The target is the thiamine biosynthesis protein ThiS.

Target sequence: MLQNRVVSGQRGNMPKTIMIRLNGEEYSTGAATLAGLISELGLEQRMIAIERNLEVVPKSQYASTPLITGDRIELVHMIGGG

Starting nanobody, numbered sequentially along the chain: QVQLVESGGGLVQSGDSLRLSCTASGRDFVPNKMGWYRQAPGKRRELVADISLVGSTNYADSVKGRFTISRDNTKDTVYLQMNSLKPEDTAVYYCNAELLGETPDYWGKGTQVTVSS

Computed backbone of the complex, before any changes:
Amino acid sequence: MLQNRVVSGQRGNMPKTIMIRLNGEEYSTGAATLAGLISELGLEQRMIAIERNLEVVPKSQYASTPLITGDRIELVHMIGGG
Amino acid sequence: QVQLVESGGGLVQSGDSLRLSCTASGRDFVPNKMGWYRQAPGKRRELVADISLVGSTNYADSVKGRFTISRDNTKDTVYLQMNSLKPEDTAVYYCNAELLGETPDYWGKGTQVTVSS
Repeated sequence: MLQNRVVSGQRGNMPKTIMIRLNGEEYSTGAATLAGLISELGLEQRMIAIERNLEVVPKSQYASTPLITGDRIELVHMIGGG
Repeated sequence: QVQLVESGGGLVQSGDSLRLSCTASGRDFVPNKMGWYRQAPGKRRELVADISLVGSTNYADSVKGRFTISRDNTKDTVYLQMNSLKPEDTAVYYCNAELLGETPDYWGKGTQVTVSS
């Protein structure tokens, strides 16, 4: 929440949420990692792939991949076997 | 593939509220945008409200301030809370879902909402 018009804050702010781009939309998230983001969105059980800043992130790395303000996250449907 | 099932329609009086629900079911899908359209007799189907995967909402001018759309991704369900209903809201309401990586959209069979004066 930006109450004081601080556009890029490194000073005086307690971290609560960050702003990312998610499938082309700005999205404020309290999640610290990709795993947290997927849980927040309710998509843990879905067949998805994630691109972070144009790189595919394997599911085994979701919990160890931090989210940073300004990250570009793309959720895509993984095509199953029919 | 994917089926959309609406519920919550009915006959009410002007000023009343109704809540519509629509649940998507099927295998191996990821809902993207979900929403509600309505069609009154003799009129074209029109958008009422939609909501993106991340929660961004869009409303027709005629319902702003009275209707609220929301969704629960864990249940693949979209809701339309309709307050301060008017006779001109009378229509069949259709659920619509756009899925990630797929075109065309899916449509429900519709649920009737009738608002008496």

All structures and binding effects here, however plausible, are computed and have not been measured.

Round 1 puts tyrosine in place of both Phe29 and Val54, and I'd call the pair a predicted loser for binding. In the parent sequence, the best design so far, Phe29 in CDR1 makes a backbone hydrogen bond to the target's Arg46, while Val54 in CDR2 rests against the target's Leu22, Glu25 and Tyr27. The variant has no reliable docked position, so neither swap can be singled out.

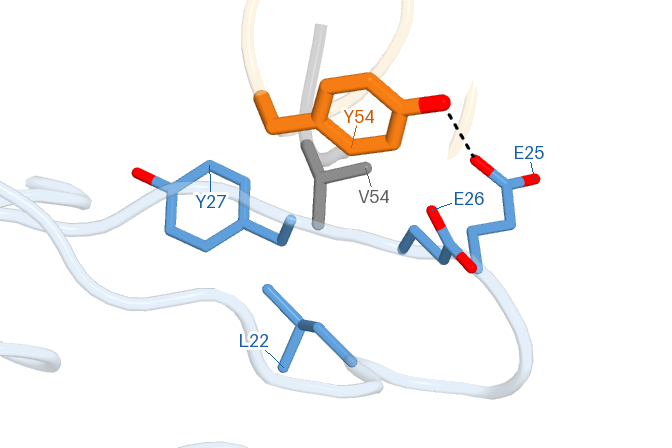
Tyrosine (orange) in place of the binder's Val54 (gray), with target residues Leu22, Glu25, Glu26 and Tyr27 in blue. Each close-up shows one of several predicted models, with close polar atoms joined by dashes; only those that persist from model to model count as bonds in the text.

Round 2, serine in place of Val30, is worth a look because it impairs predicted binding. This CDR1 valine lies against the target's His77, and with serine the complex becomes uncertain. Serine is smaller and polar, so I infer that some nonpolar bulk is useful here.

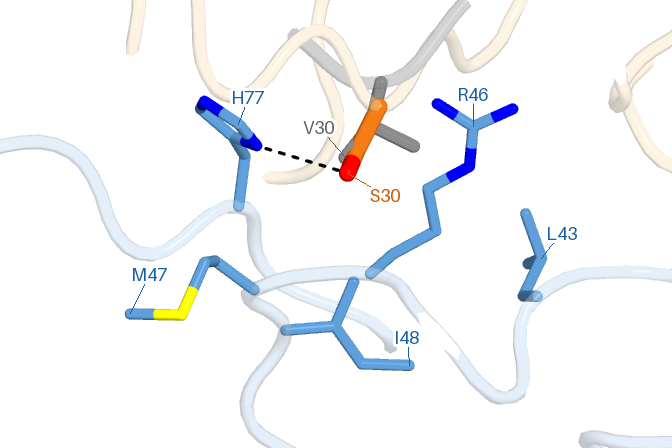
Serine in place of Val30, with the target's Leu43, Arg46 and His77.

Round 3 has isoleucine in place of Phe29 and phenylalanine in place of Leu53, and the model says they weaken the interface. Leu53, in CDR2, normally meets the target's Leu43. Both swaps keep a hydrophobic side chain but change its shape, and no trustworthy arrangement emerges to show which one matters.

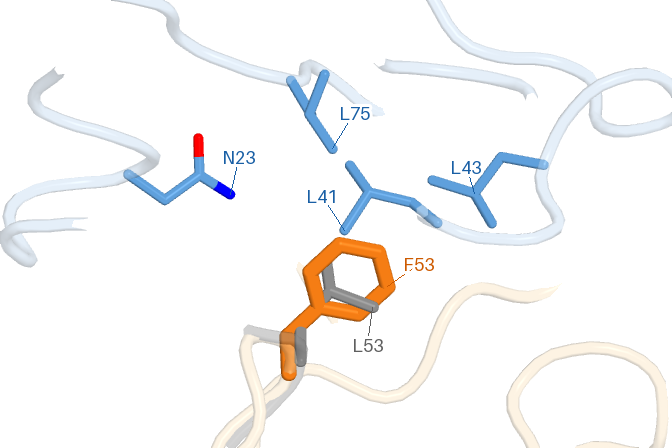
Phenylalanine in place of Leu53, with the target's Leu41, Leu43 and Leu75.

Should the binder carry threonine in place of Ser56 and isoleucine in place of Leu100, as in round 4, its predicted affinity holds about steady. Threonine keeps a hydroxyl and preserves CDR2's hydrogen bond from position 56 to the target's Glu25. In CDR3, isoleucine retains leucine's contact with the target's Leu75 and adds neighbouring Val76, while the binder's Asp28 reaches the target's Met47. The additions bring no clear benefit, and the parent sequence stays.

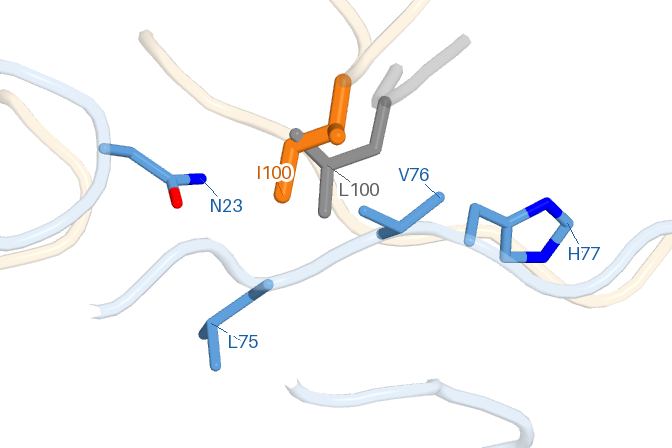
Isoleucine in place of Leu100, with the target's Leu75, Val76 and His77.

Round 5 brings glycine in place of Asp28 and arginine in place of Leu53, which I'd call a heavy loser for predicted binding. Asp28, in CDR1, hydrogen bonds to the target's His77 through both backbone and side chain. Glycine removes that side chain, and arginine brings a charge to the position beside the target's Leu43. Either could be costly, and the model cannot settle on a complex.

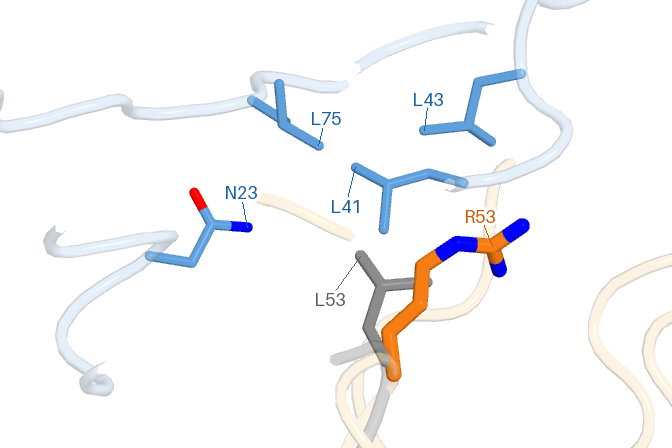
Arginine in place of Leu53, with the target's Leu41, Leu43 and Leu75.

Round 6, phenylalanine in place of Leu53 alone, merits a look because it impairs computed binding. Again the docking is unreliable, so this swap needs no help from round 3's isoleucine to do harm. A rigid ring may fit poorly where leucine meets the target's Leu43.

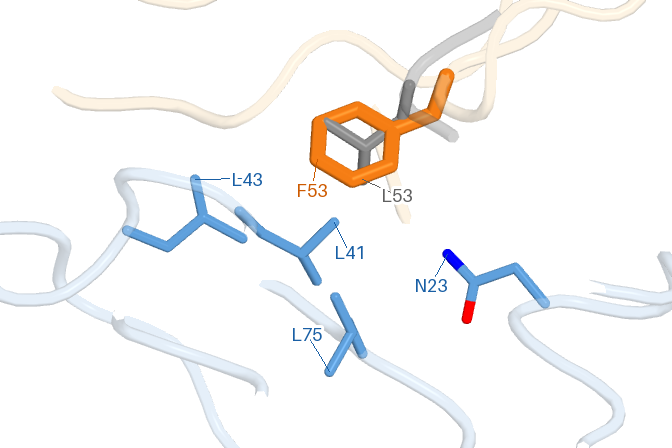
Phenylalanine in place of Leu53, with the target's Asn23, Leu41, Leu43 and Leu75.

For round 7, glutamate in place of Leu53, the model says the interface weakens sharply. No dependable binding geometry appears. A carboxylate is costly to strip of water, and the target's Leu43 offers no polar side chain in return. With the phenylalanine result, this suggests that both shape and hydrophobicity matter here.

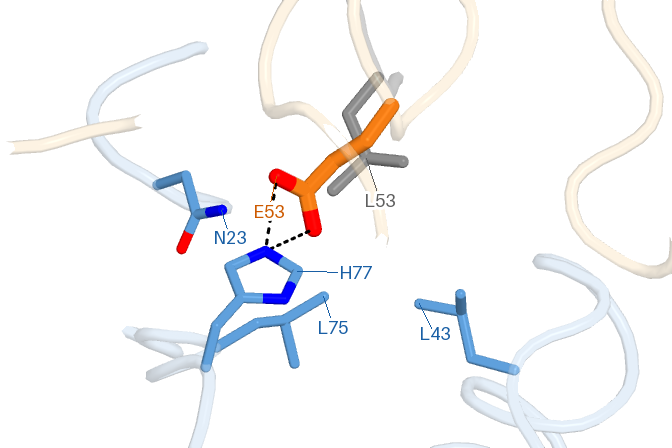
Glutamate in place of Leu53, with the target's Leu43, Leu75 and His77.

Should the binder carry leucine in place of Asn32, as in round 8, its predicted affinity rises greatly. Neither side chain at this CDR1 position keeps a steady contact with the target. Elsewhere, the binder's Leu100 gains the target's His77, while its Val30, Leu53 and Val54 lose touch with the target's His77, Leu43 and Leu22, respectively. These contacts do not explain the gain; perhaps leucine steadies the loop from within. The variant becomes the parent sequence.

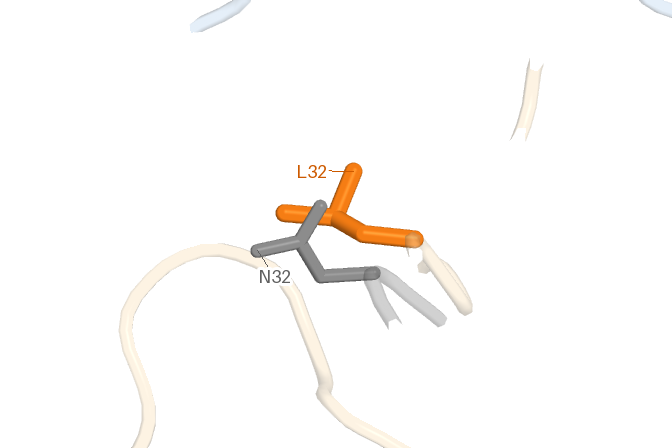
Leucine in place of Asn32, with no target residue near enough to be drawn.

Round 9 puts histidine in place of Ser56 and glutamate in place of Pro104, and I'd call the pair a predicted winner. Histidine keeps serine's hydrogen bond to the target's Glu25, lays its ring against that residue, and bonds to the backbone of the target's Glu26. The binder's Val54 also regains the target's Leu22. Position 104, in CDR3, has no lasting target contact before or after. Histidine offers the more visible explanation, but the swaps are not separated, and both are carried forward.

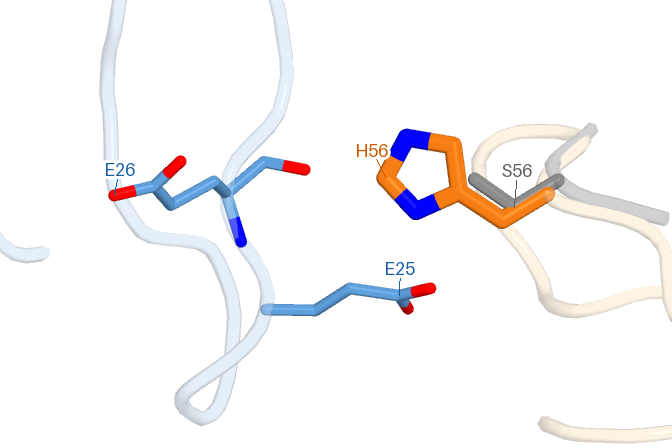
Histidine in place of Ser56, with the target's Glu25 and Glu26.

Round 10, tryptophan in place of Val54, is worth a look because it severely impairs predicted binding. Tryptophan keeps valine's contacts with the target's Leu22, Glu25 and Tyr27, adds Asn23 and hydrogen bonds to Glu25. However, the binder's Ser52 loses its own bond to that glutamate, and His56 no longer lies against it. The large ring seems to gain its contacts at the expense of its CDR2 neighbours.

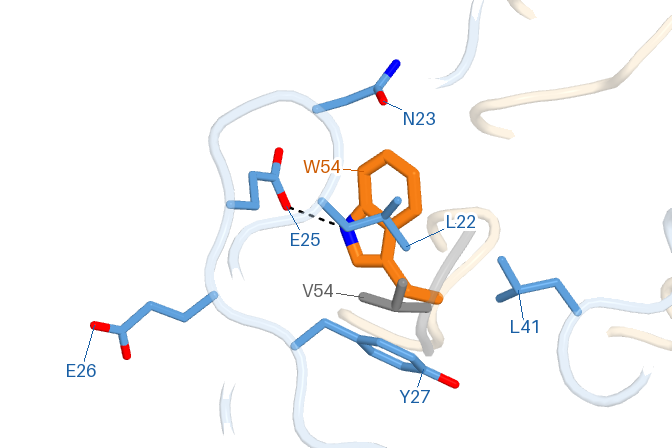
Tryptophan in place of Val54, with the target's Leu22, Asn23, Glu25 and Tyr27.

Round 11 has leucine in place of Phe29 and alanine in place of Pro31, and the model says they strengthen the interface. Position 29 keeps its backbone bond to the target's Arg46. Proline only grazes that arginine, and alanine makes no steady contact. The binder's Asp28 now nestles against the target's Arg46 and Met47 and bonds to the Met47 backbone, although the binder's Val54 loses the target's Leu22 and His56 loses its bond to the target's Glu26. CDR1 may be seating better, through either swap or both. Both join the parent sequence.

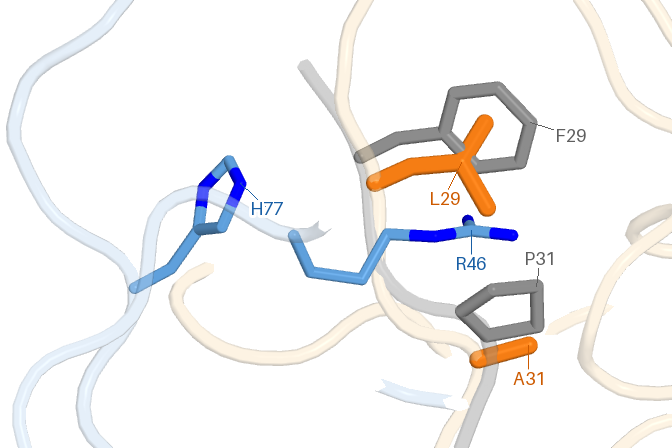
Leucine in place of Phe29 and alanine in place of Pro31, with the target's Arg46 and His77.

Should the binder carry serine in place of Asp28 and arginine in place of His56, as in round 12, its predicted affinity falls steeply. Serine retains the contacts with the target's Met47 but gives up its Arg46 and all hydrogen bonding to its His77. Arginine trades histidine's bond and packing for a salt bridge with the target's Glu25. That attractive charge pair does not rescue the design, though the blame cannot be divided.

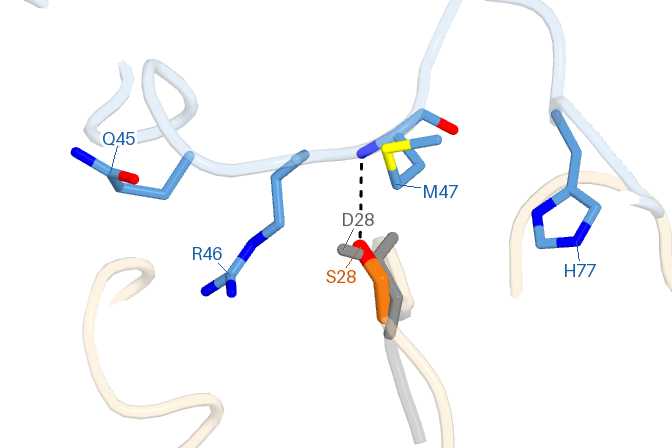
Serine in place of Asp28, with the target's Arg46, Met47 and His77.

Round 13 brings valine in place of Leu29 and leucine in place of Val30, which I'd call a predicted loser. The backbone bond from position 29 to the target's Arg46 survives. By now Val30 sits against the target's Leu43 and Arg46, whereas leucine merely brushes those residues, Ile48 and Leu75. The binder's Asp28 loses its packing with the target's Arg46 and its side-chain bond to His77, and framework Thr74 loses a backbone bond to that arginine. A new contact between the binder's Val54 and the target's Leu41 does not compensate. Together, the swaps seem to unseat CDR1.

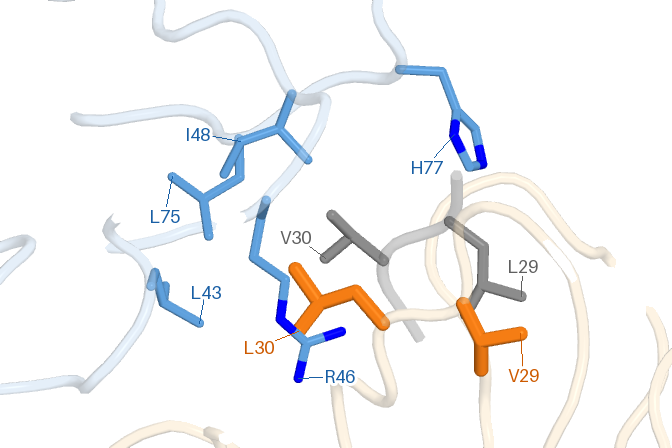
Valine in place of Leu29 and leucine in place of Val30, with the target's Leu43, Arg46, Ile48 and Leu75.

Round 14, tyrosine in place of His56, deserves a look because it impairs modelled binding. Tyrosine lies along the target's Glu25 and Glu26 and bonds to the Glu26 backbone, but lacks histidine's hydrogen bond to Glu25. Since the swap is alone, I infer that bonding to Glu25 matters more than broader ring contact.

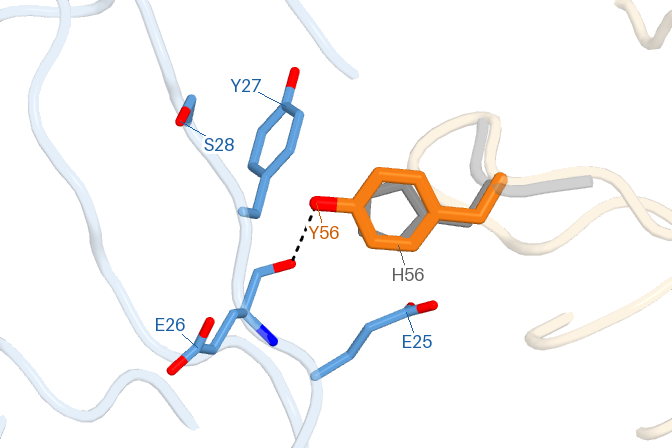
Tyrosine in place of His56, with the target's Glu25, Glu26 and Tyr27.

Round 15 has isoleucine in place of Leu53 and serine in place of Val54, and the model says the interface weakens greatly. Leu53 is back against the target's Leu43 in the parent sequence, while isoleucine only skims its Leu41, Leu43 and Leu75. Serine keeps valine's contacts with the target's Glu25 and Tyr27 and adds a bond to Glu25. The binder's His56 shifts its bond from that glutamate to the target's Glu26 backbone, and Asp28 loses its side-chain bond to the target's His77. Looser packing and rearranged bonding are both plausible causes.

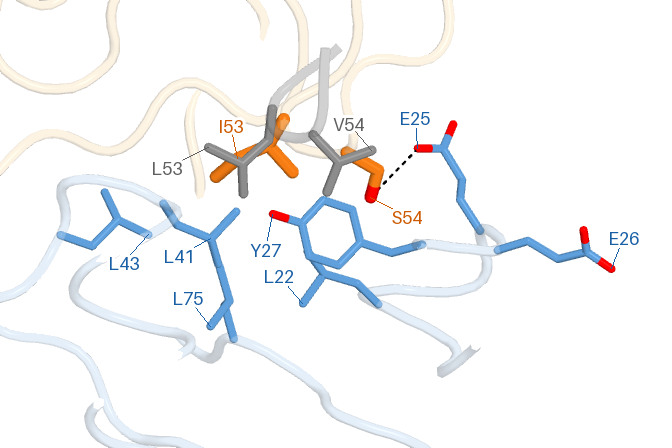
Isoleucine in place of Leu53 and serine in place of Val54, with the target's Glu25, Tyr27, Leu41, Leu43 and Leu75.

Should the binder carry glutamate in place of Leu29 and histidine in place of Leu100, as in round 16, its expected affinity drops sharply. Leu29 bonds through its backbone to the target's Arg46, and Leu100 covers the target's Leu75, Val76 and His77. Polar replacements may disturb the loop or that largely nonpolar contact, but the complex is too uncertain to tell.

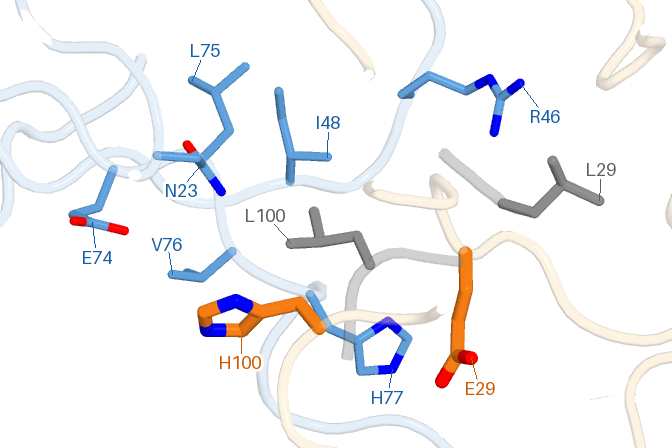
Glutamate in place of Leu29 and histidine in place of Leu100, with the target's Arg46, Leu75, Val76 and His77.

Round 17 puts asparagine in place of Asp28 and serine in place of His56, and I'd call the pair a loser for predicted binding. Asparagine resembles aspartate without the charge, yet it keeps only the contacts with the target's Met47, dropping Arg46 and His77 as serine does in round 12. That hints at a role for the carboxylate. Serine at 56 still bonds to the target's Glu25 but lacks histidine's packing, which could also contribute.

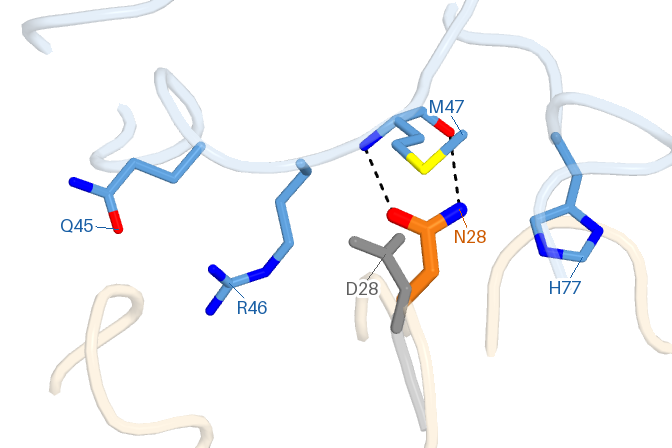
Asparagine in place of Asp28, with the target's Arg46, Met47 and His77.

Round 18, glutamate in place of Val30 and methionine in place of Leu100, is worth a look because it badly impairs predicted binding. Glutamate puts a charge where valine meets the target's Leu43 and Arg46, and methionine offers a more flexible chain to the target's Leu75, Val76 and His77. No convincing complex forms. The result agrees with round 2's preference for a nonpolar position 30, though methionine may share the blame.

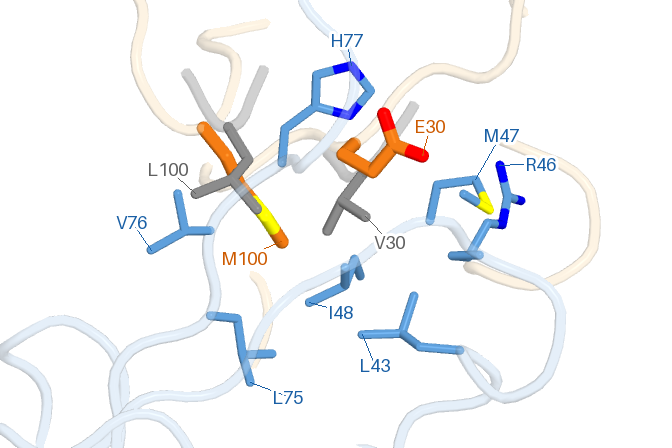
Glutamate in place of Val30 and methionine in place of Leu100, with the target's Leu43, Arg46, Leu75, Val76 and His77.

The best design is the parent sequence from round 11, carrying Leu29, Ala31, Leu32, His56 and Glu104. Its interface is confidently modelled, and its predicted binding is far better than at the start.

Final sequence: QVQLVESGGGLVQSGDSLRLSCTASGRDLVALKMGWYRQAPGKRRELVADISLVGHTNYADSVKGRFTISRDNTKDTVYLQMNSLKPEDTAVYYCNAELLGETEDYWGKGTQVTVSS

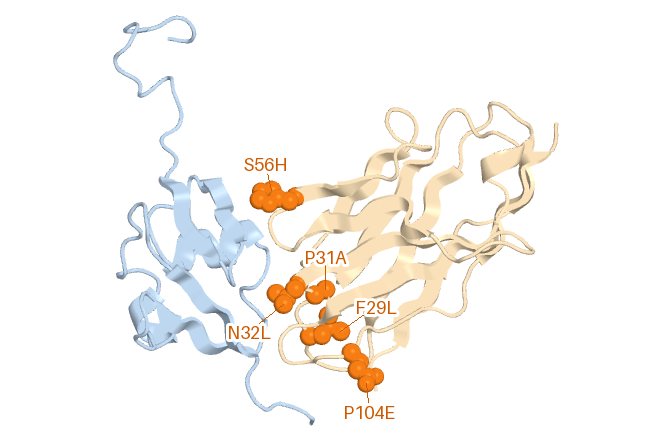
The whole final complex, with the target pale blue, the binder pale orange and the side chains that differ from the start as orange spheres.

Against ThiS, the predictions favor compact nonpolar side chains among well-placed polar ones. In CDR1, they favor aspartate at 28, engaging the target's Arg46, Met47 and His77, and valine at 30, against its Leu43 and Arg46. Leucine at 32 brings a large predicted gain without steady target contact, and Leu29 with Ala31 helps as a pair.

In CDR2, they favor leucine at 53 for the target's Leu43, a small valine at 54 beside its Tyr27, and hydrogen bond donors at 52 and 56 for its Glu25, with histidine at 56 preferred alongside the binder's Glu104. CDR3 suits a branched hydrophobic residue at 100, over the target's Leu75, Val76 and His77. In the framework, never varied here, Asn73 and Thr74 bond to the target's Arg46 and Asp76 forms a salt bridge with it.

The predictions argue against serine at 30, phenylalanine or glutamate at 53, tryptophan at 54 and tyrosine at 56, and, less directly, against replacing Asp28. Extra contacts tend not to pay when they displace the existing hydrogen bonds to the target's Glu25 and His77.